# Tuning a minibinder against a RelE/ParE family toxin

The target was a RelE/ParE family toxin from a type II toxin-antitoxin system of the Bacteroidota/Chlorobiota group. Its binding site combined an N-terminal strand with neighbouring helices, where hydrophobic side chains lay among charged ones.

Target sequence: MLKVYLSPLAEKKLSLLLEFIEQQWAKKERDEFLQKVLNAFKRVATHPESCPKSDTFPNLFKCVVSKQTSFFYRFNSEELEIITVFDNRQDPHKIDSDIKKYFSQ

Starting 79-residue minibinder: MARLPEEDRERILRLIDRFVRTGNDEDARAAKEIFARYARENGDERFRRAARAAELALYFGDRSARLLAALYLRSFVNQ

A model of the two together, with the target as the first chain:
Amino acid sequence: MLKVYLSPLAEKKLSLLLEFIEQQWAKKERDEFLQKVLNAFKRVATHPESCPKSDTFPNLFKCVVSKQTSFFYRFNSEELEIITVFDNRQDPHKIDSDIKKYFSQ
Amino acid sequence: MARLPEEDRERILRLIDRFVRTGNDEDARAAKEIFARYARENGDERFRRAARAAELALYFGDRSARLLAALYLRSFVNQ
Repeated sequence: MLKVYLSPLAEKKLSLLLEFIEQQWAKKERDEFLQKVLNAFKRVATHPESCPKSDTFPNLFKCVVSKQTSFFYRFNSEELEIITVFDNRQDPHKIDSDIKKYFSQ
Repeated sequence: MARLPEEDRERILRLIDRFVRTGNDEDARAAKEIFARYARENGDERFRRAARAAELALYFGDRSARLLAALYLRSFVNQ
């Protein structure tokens, strides 16, 4: 299983999603969401080529966590980096813009 | 649903805090063993999930990833 790292972008997006879910619902729903995300991180860290490559960013892979949530990641022989996490209903142009900004820095 | 004794809850929280700060794998392993003991003693799947989460946390390489795992682990303690 590869070692998992969060990009600063992914950390920010996850923090916002967790805060939003807890405010709109409760800690139980936030914890259930977190469980799903962590299980998906485990799955891709164990089988890093199990998810499809991104059409827009060919060096990235896209994992679908649930109907609402996906993330982009990349990996090498030792490490897996979570690039961003997002709501599936979010504007794809905004998601792409965030990723482009992250890699231009 | 079974509750962890206060002494074990306090110990787990200290282990989690130190794990986040230092990345010391032995702290996550110690938390795992406490959860695993209560899973065995009570047959409670919640503690088995907590033990698996503590083991998974060993693979989180940066402080932000460890904070994410800690948030989830604390949810098993504060119930």

All structures and binding effects here came from computation, not experiment. Each candidate was made by mutating the reference, the best binder so far, and was judged against it.

## 1. D62P

Binder Asp62, in the loop before helix 4, rested against target Tyr5 and hydrogen-bonded to the backbone of target Leu6. With proline there, the candidate was far less likely to bind, by the model, and was dropped. No reliable complex emerged. Proline cannot supply a polar side-chain contact, and its ring may also have distorted the loop.

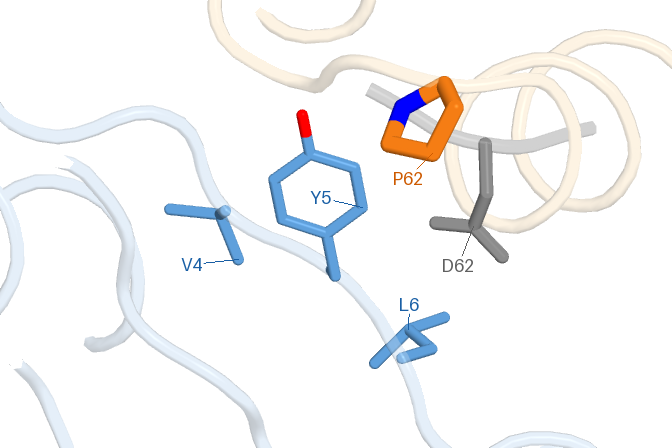
D62P, with the old side chain in gray, the new one in orange and target Val4, Tyr5 and Leu6 in blue. Only one of the repeated predictions is pictured each time, with dashes for its possible hydrogen bonds; the text follows the consensus of the predictions, so the two can differ.

## 2. L68K

Leu68, on binder helix 4, touched target Leu34 and Leu38. The lysine version was expected to be a much weaker binder and was discarded. Its position on the target was uncertain, but burying a charge among leucines was probably costly.

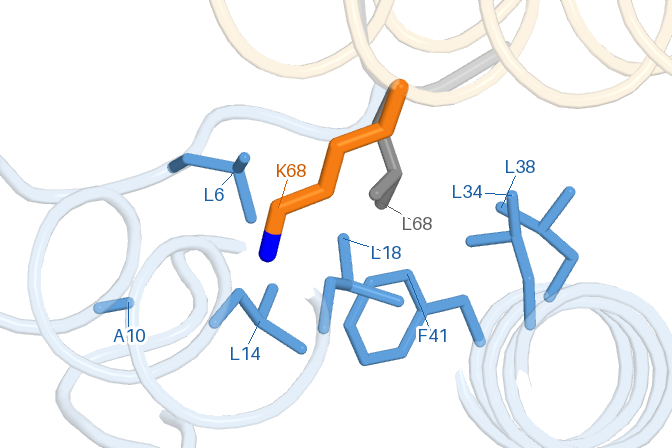
L68K overlaid on the reference pose, near target Leu6, Leu14, Leu34, Leu38 and Phe41.

## 3. R49K, S64L and Y72Q

Binder Arg49, on helix 3, grazed target Gln35. On helix 4, Ser64 hydrogen-bonded to target Glu11, while Tyr72 lay across target Leu34, Gln35 and Leu38 and hydrogen-bonded to that glutamine. The model judged binding far less likely, so the reference stood. No dependable binding mode was found. Losing the aromatic ring or the serine's hydrogen bond could have hurt, though no mutation was isolated.

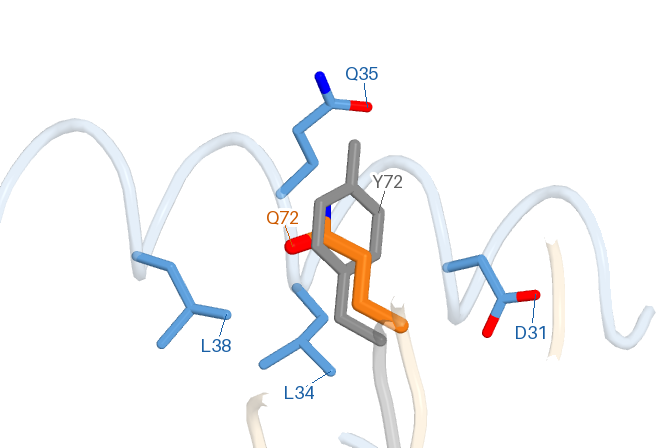
Y72Q beside target Asp31, Leu34, Gln35 and Leu38.

## 4. L58I, L68M and Y72N

Leu58, on binder helix 3, only brushed target Lys3, whereas binder Leu68 and Tyr72 both covered target Leu34 and Leu38. A much weaker binder was predicted, and none of the mutations was kept. The model could not settle on a placement, perhaps because two residues covering the same hydrophobic patch had changed together.

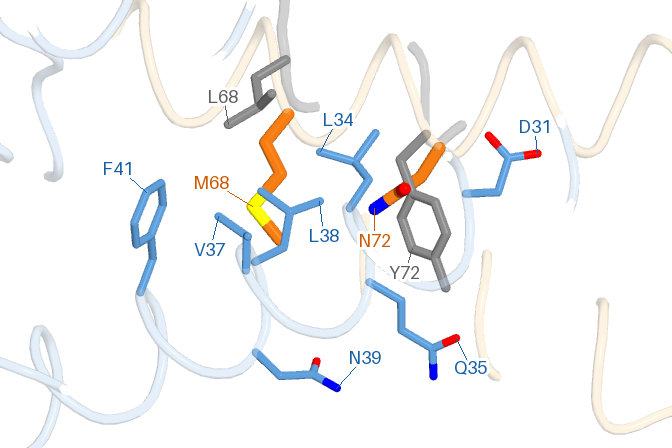
L68M and Y72N superimposed on the reference pose, with target Leu34, Gln35, Leu38 and Phe41.

## 5. R52D

Arg52, on binder helix 3, had no lasting contact with the target. Aspartate made binding more likely, by the model, and this candidate became the reference. Asp52 made no lasting contact either, while binder Leu68 traded target Leu38 for Leu6. The charge reversal may have acted at a distance, but the contacts did not explain the gain.

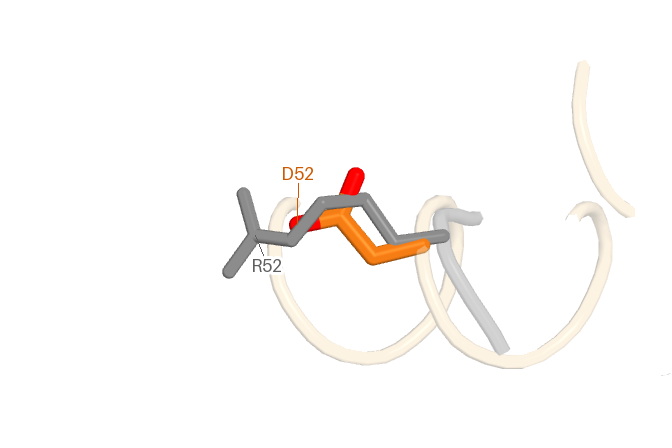
R52D, with no target residue near enough to be drawn.

## 6. G61P

Gly61, in the binder's loop, formed a backbone-to-backbone hydrogen bond with target Val4. The candidate was expected to be a weaker binder and was set aside. Pro61 touched target Lys3 and Tyr5, but the hydrogen bond disappeared. Proline has no backbone NH to donate, and its added packing apparently did not compensate.

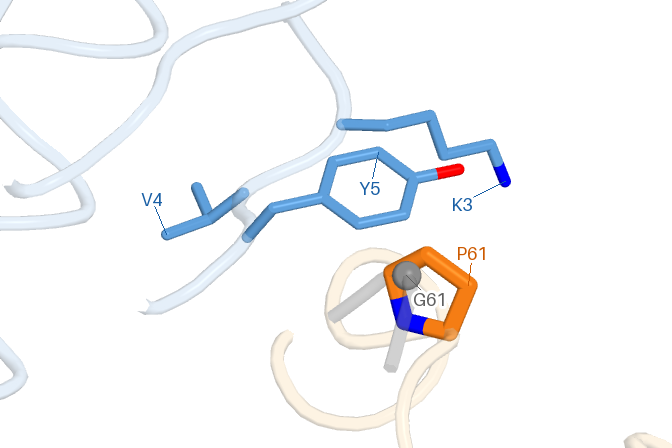
G61P alongside target Lys3, Val4 and Tyr5.

## 7. S75Y

Ser75, on binder helix 4, sat against target Asp31. By the model, tyrosine left the design far less likely to bind, so serine stayed. Tyr75 still touched Asp31. The bulky ring may have fitted poorly, although the contacts offered no clear cause for so large a drop.

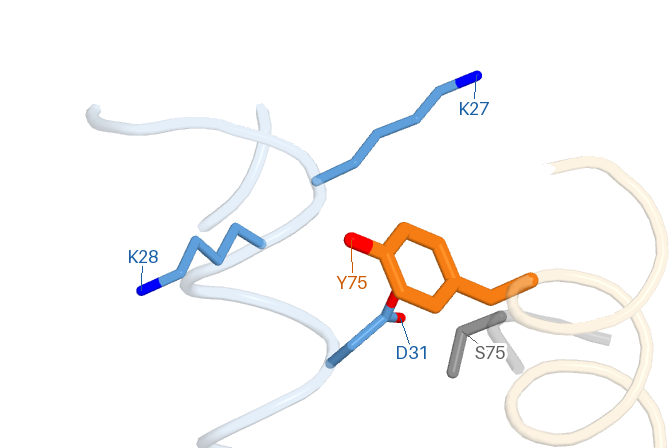
S75Y near target Lys27, Lys28 and Asp31.

## 8. S64D

Binder Ser64 touched target Leu6 and Glu11, hydrogen-bonding to the latter. The aspartate candidate was about as likely to bind as the reference, by the model, and was not adopted. Asp64 kept both neighbours but lost the hydrogen bond and brought a negative charge close to Glu11. This tolerance suggested that the bond was dispensable.

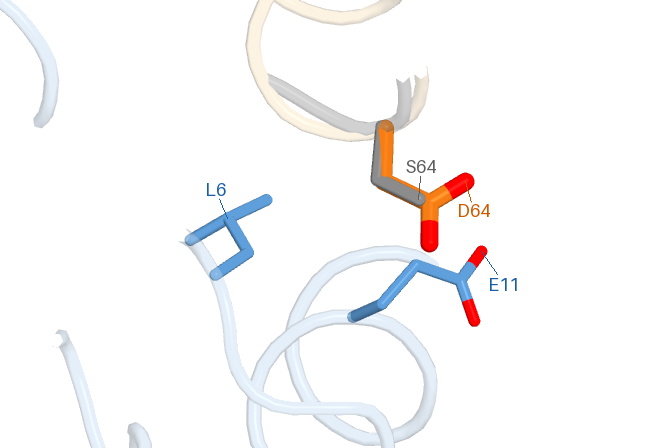
S64D next to target Leu6 and Glu11.

## 9. L56I, A65N and L71M

Leu56, on binder helix 3, contacted target Leu38 and Lys42. On helix 4, Ala65 met target Leu6, and Leu71 met target Arg30 and Leu34. Together the mutations were expected to give a far weaker binder, and they were abandoned. No convincing complex was predicted. A larger, polar asparagine facing target Leu6 was one plausible cause, but either reshaped leucine position could have contributed.

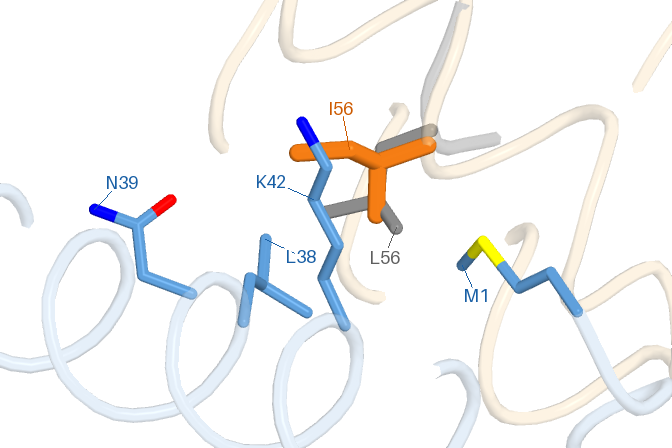
L56I placed on the reference pose, with target Met1, Leu38, Asn39 and Lys42.

## 10. K32L, L67R and Y72F

Neither Lys32, on binder helix 2, nor Leu67, on helix 4, consistently reached the target. Binder Tyr72 still covered target Leu34, Gln35 and Leu38. Modelled binding became much less likely, and the reference was unchanged. Phe72 lost the Leu34 contact and the hydrogen bond to Gln35, while binder Leu32 and Arg67 found no stable partners on the target. This candidate alone could not show which mutation was responsible.

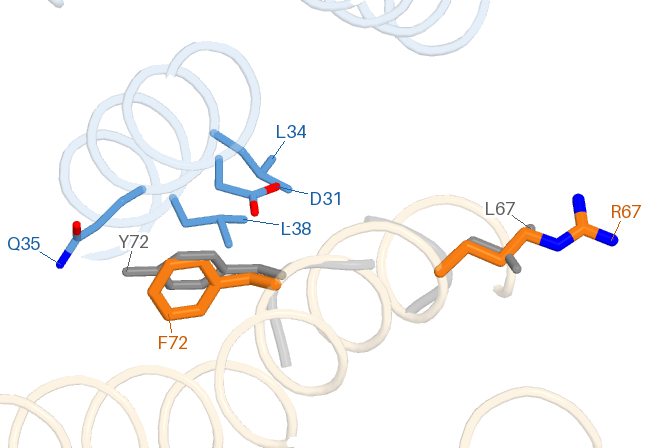
Y72F and L67R, shown with target Asp31, Leu34, Gln35 and Leu38.

## 11. R49V, L56W and G61Y

In the binder, Arg49 skimmed target Gln35, Leu56 leaned on target Leu38 and Lys42, and Gly61 paired with target Val4. The result was expected to be a weaker binder and went no further. Trp56 reached target Met1, Val4, Phe41, Lys42 and Ala45, and Tyr61 kept the backbone bond while touching target Lys3 and Tyr5. However, binder Leu58 and Tyr72 lost their hydrogen bonds to target Lys3 and Gln35, respectively. The large rings may have nudged the rest of the interface out of place.

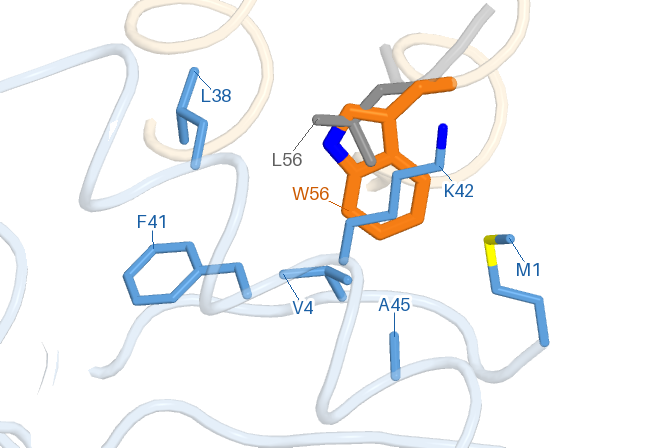
L56W among target Met1, Val4, Leu38, Phe41, Lys42 and Ala45.

## 12. D62N

Binder Asp62 still contacted target Tyr5 and the backbone of Leu6. With asparagine, the design was expected to be a stronger binder, and D62N joined R52D in the reference.

Asn62 preserved both interactions. Binder Leu56 gained target Met1, and binder Leu68 gained target Leu14 and Leu38, although Ala65 lost touch with target Leu6 and Tyr72 lost its hydrogen bond. A neutral amide, which can donate as well as accept hydrogen bonds, probably suited the strand better than a carboxylate.

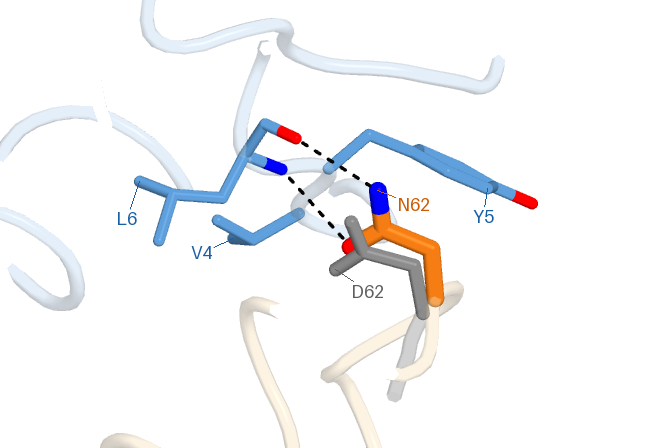
D62N beside target Val4, Tyr5 and Leu6.

## 13. L56F, F60Y and L71I

Binder Leu56 touched target Met1, Leu38 and Lys42, the loop's Phe60 touched target Val4 and Leu38, and Leu71 touched target Arg30 and Leu34. Predicted binding was essentially unchanged, and the reference stayed. Phe56 and Tyr60 both lost Leu38, and Ile71 lost Arg30. These positions seemed to accept similar side chains, unless opposing effects cancelled.

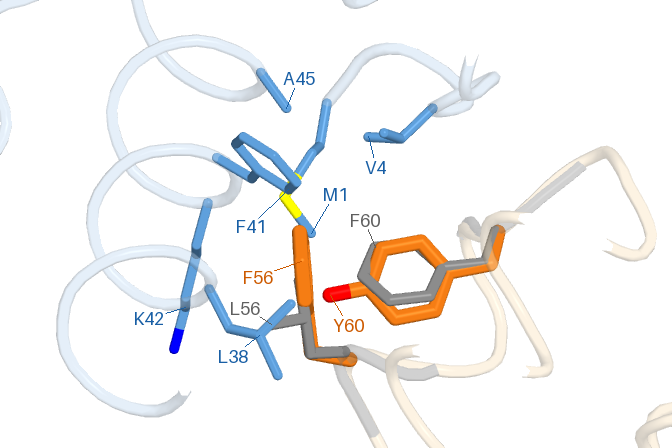
L56F and F60Y with target Met1, Val4, Leu38 and Lys42.

## 14. Y59H

Tyr59, at the end of binder helix 3, lay against target Met1 and shared a backbone hydrogen bond with target Val4. Histidine was expected to make neither a stronger nor a weaker binder, so the reference held. His59 retained both contacts, suggesting that a smaller ring was enough.

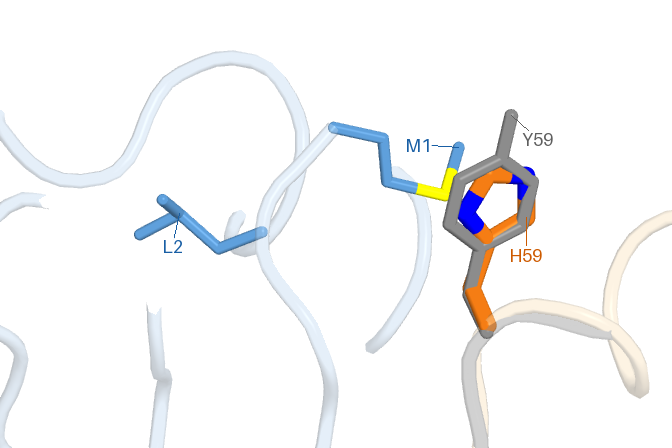
Y59H near target Met1 and Leu2.

## 15. A31V, Y59H and L67R

Ala31, on binder helix 2, had no persistent target contact. Binder Tyr59 engaged target Met1 and Val4, and binder Leu67 scarcely reached target Glu11. This combination was more likely to bind, by the model, and all three mutations entered the reference.

Arg67 formed a salt bridge with target Glu11, His59 kept the tyrosine's contacts, and Val31 stayed off the interface. Since Y59H alone had been neutral, the salt bridge was a plausible explanation. Still, L67R was never isolated, and it had also appeared in candidate 10, where no bridge formed.

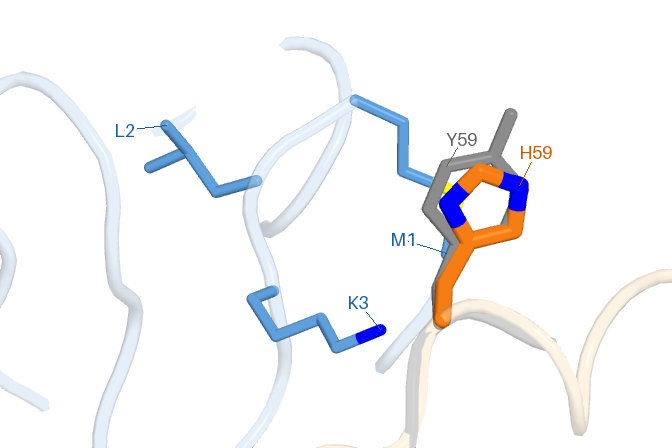
Y59H with target Met1, Leu2 and Lys3.

## 16. Y72F

Binder Tyr72 now lay on target Leu34, Gln35 and Leu38 without a hydrogen bond. Removing its hydroxyl left the modelled likelihood of binding about the same, and tyrosine was retained. Phe72 touched the same residues, so in this background the ring appeared to matter more than the hydroxyl.

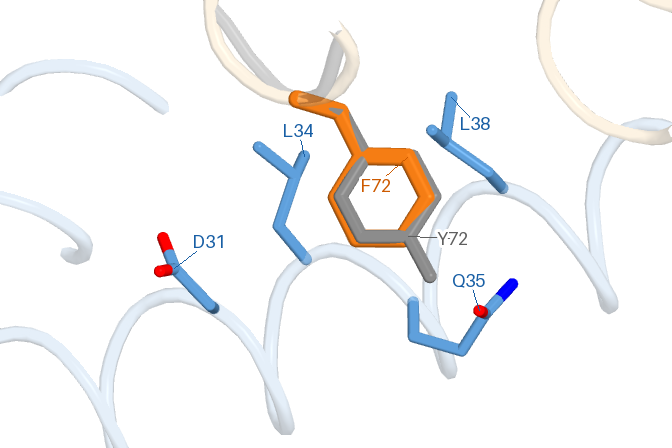
Y72F against target Asp31, Leu34, Gln35 and Leu38.

## What this target wanted

Candidate 15 was the best design overall. Carrying A31V, R52D, Y59H, D62N and L67R, it was expected to be a far stronger binder than the starting design, and its interface was predicted with confidence.

Final sequence: MARLPEEDRERILRLIDRFVRTGNDEDARAVKEIFARYARENGDERFRRAADAAELALHFGNRSARRLAALYLRSFVNQ

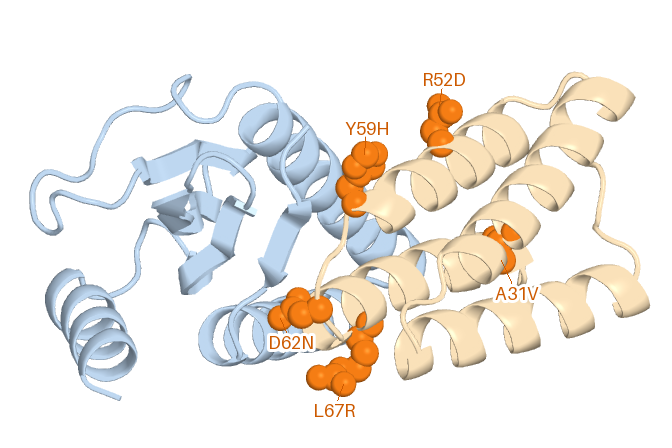
The final complex, with the target in pale blue, the binder in pale orange and side chains that differ from the start as orange spheres.

Along the target's strand, the predictions favoured backbone hydrogen bonds from binder positions 58, 59 and 61 to target Lys3 and Val4. Glycine suited position 61, asparagine was preferred at 62, and either tyrosine or histidine served at 59.

Over the target's hydrophobic patch around Leu34 and Leu38, they favoured leucine at binder position 68, an aromatic ring at 72, and largely nonpolar side chains at 56, 60 and 71. Near target Glu11, serine or aspartate was acceptable at 64, and arginine at 67 probably helped. Aspartate at 52 was preferred despite making no lasting contact.

The predictions argued against proline at 61 or 62, lysine at 68 and tyrosine at 75. Combined mutations also cast doubt, less directly, on polar amides at 65 or 72 and on adding bulky rings at 56 and 61 together.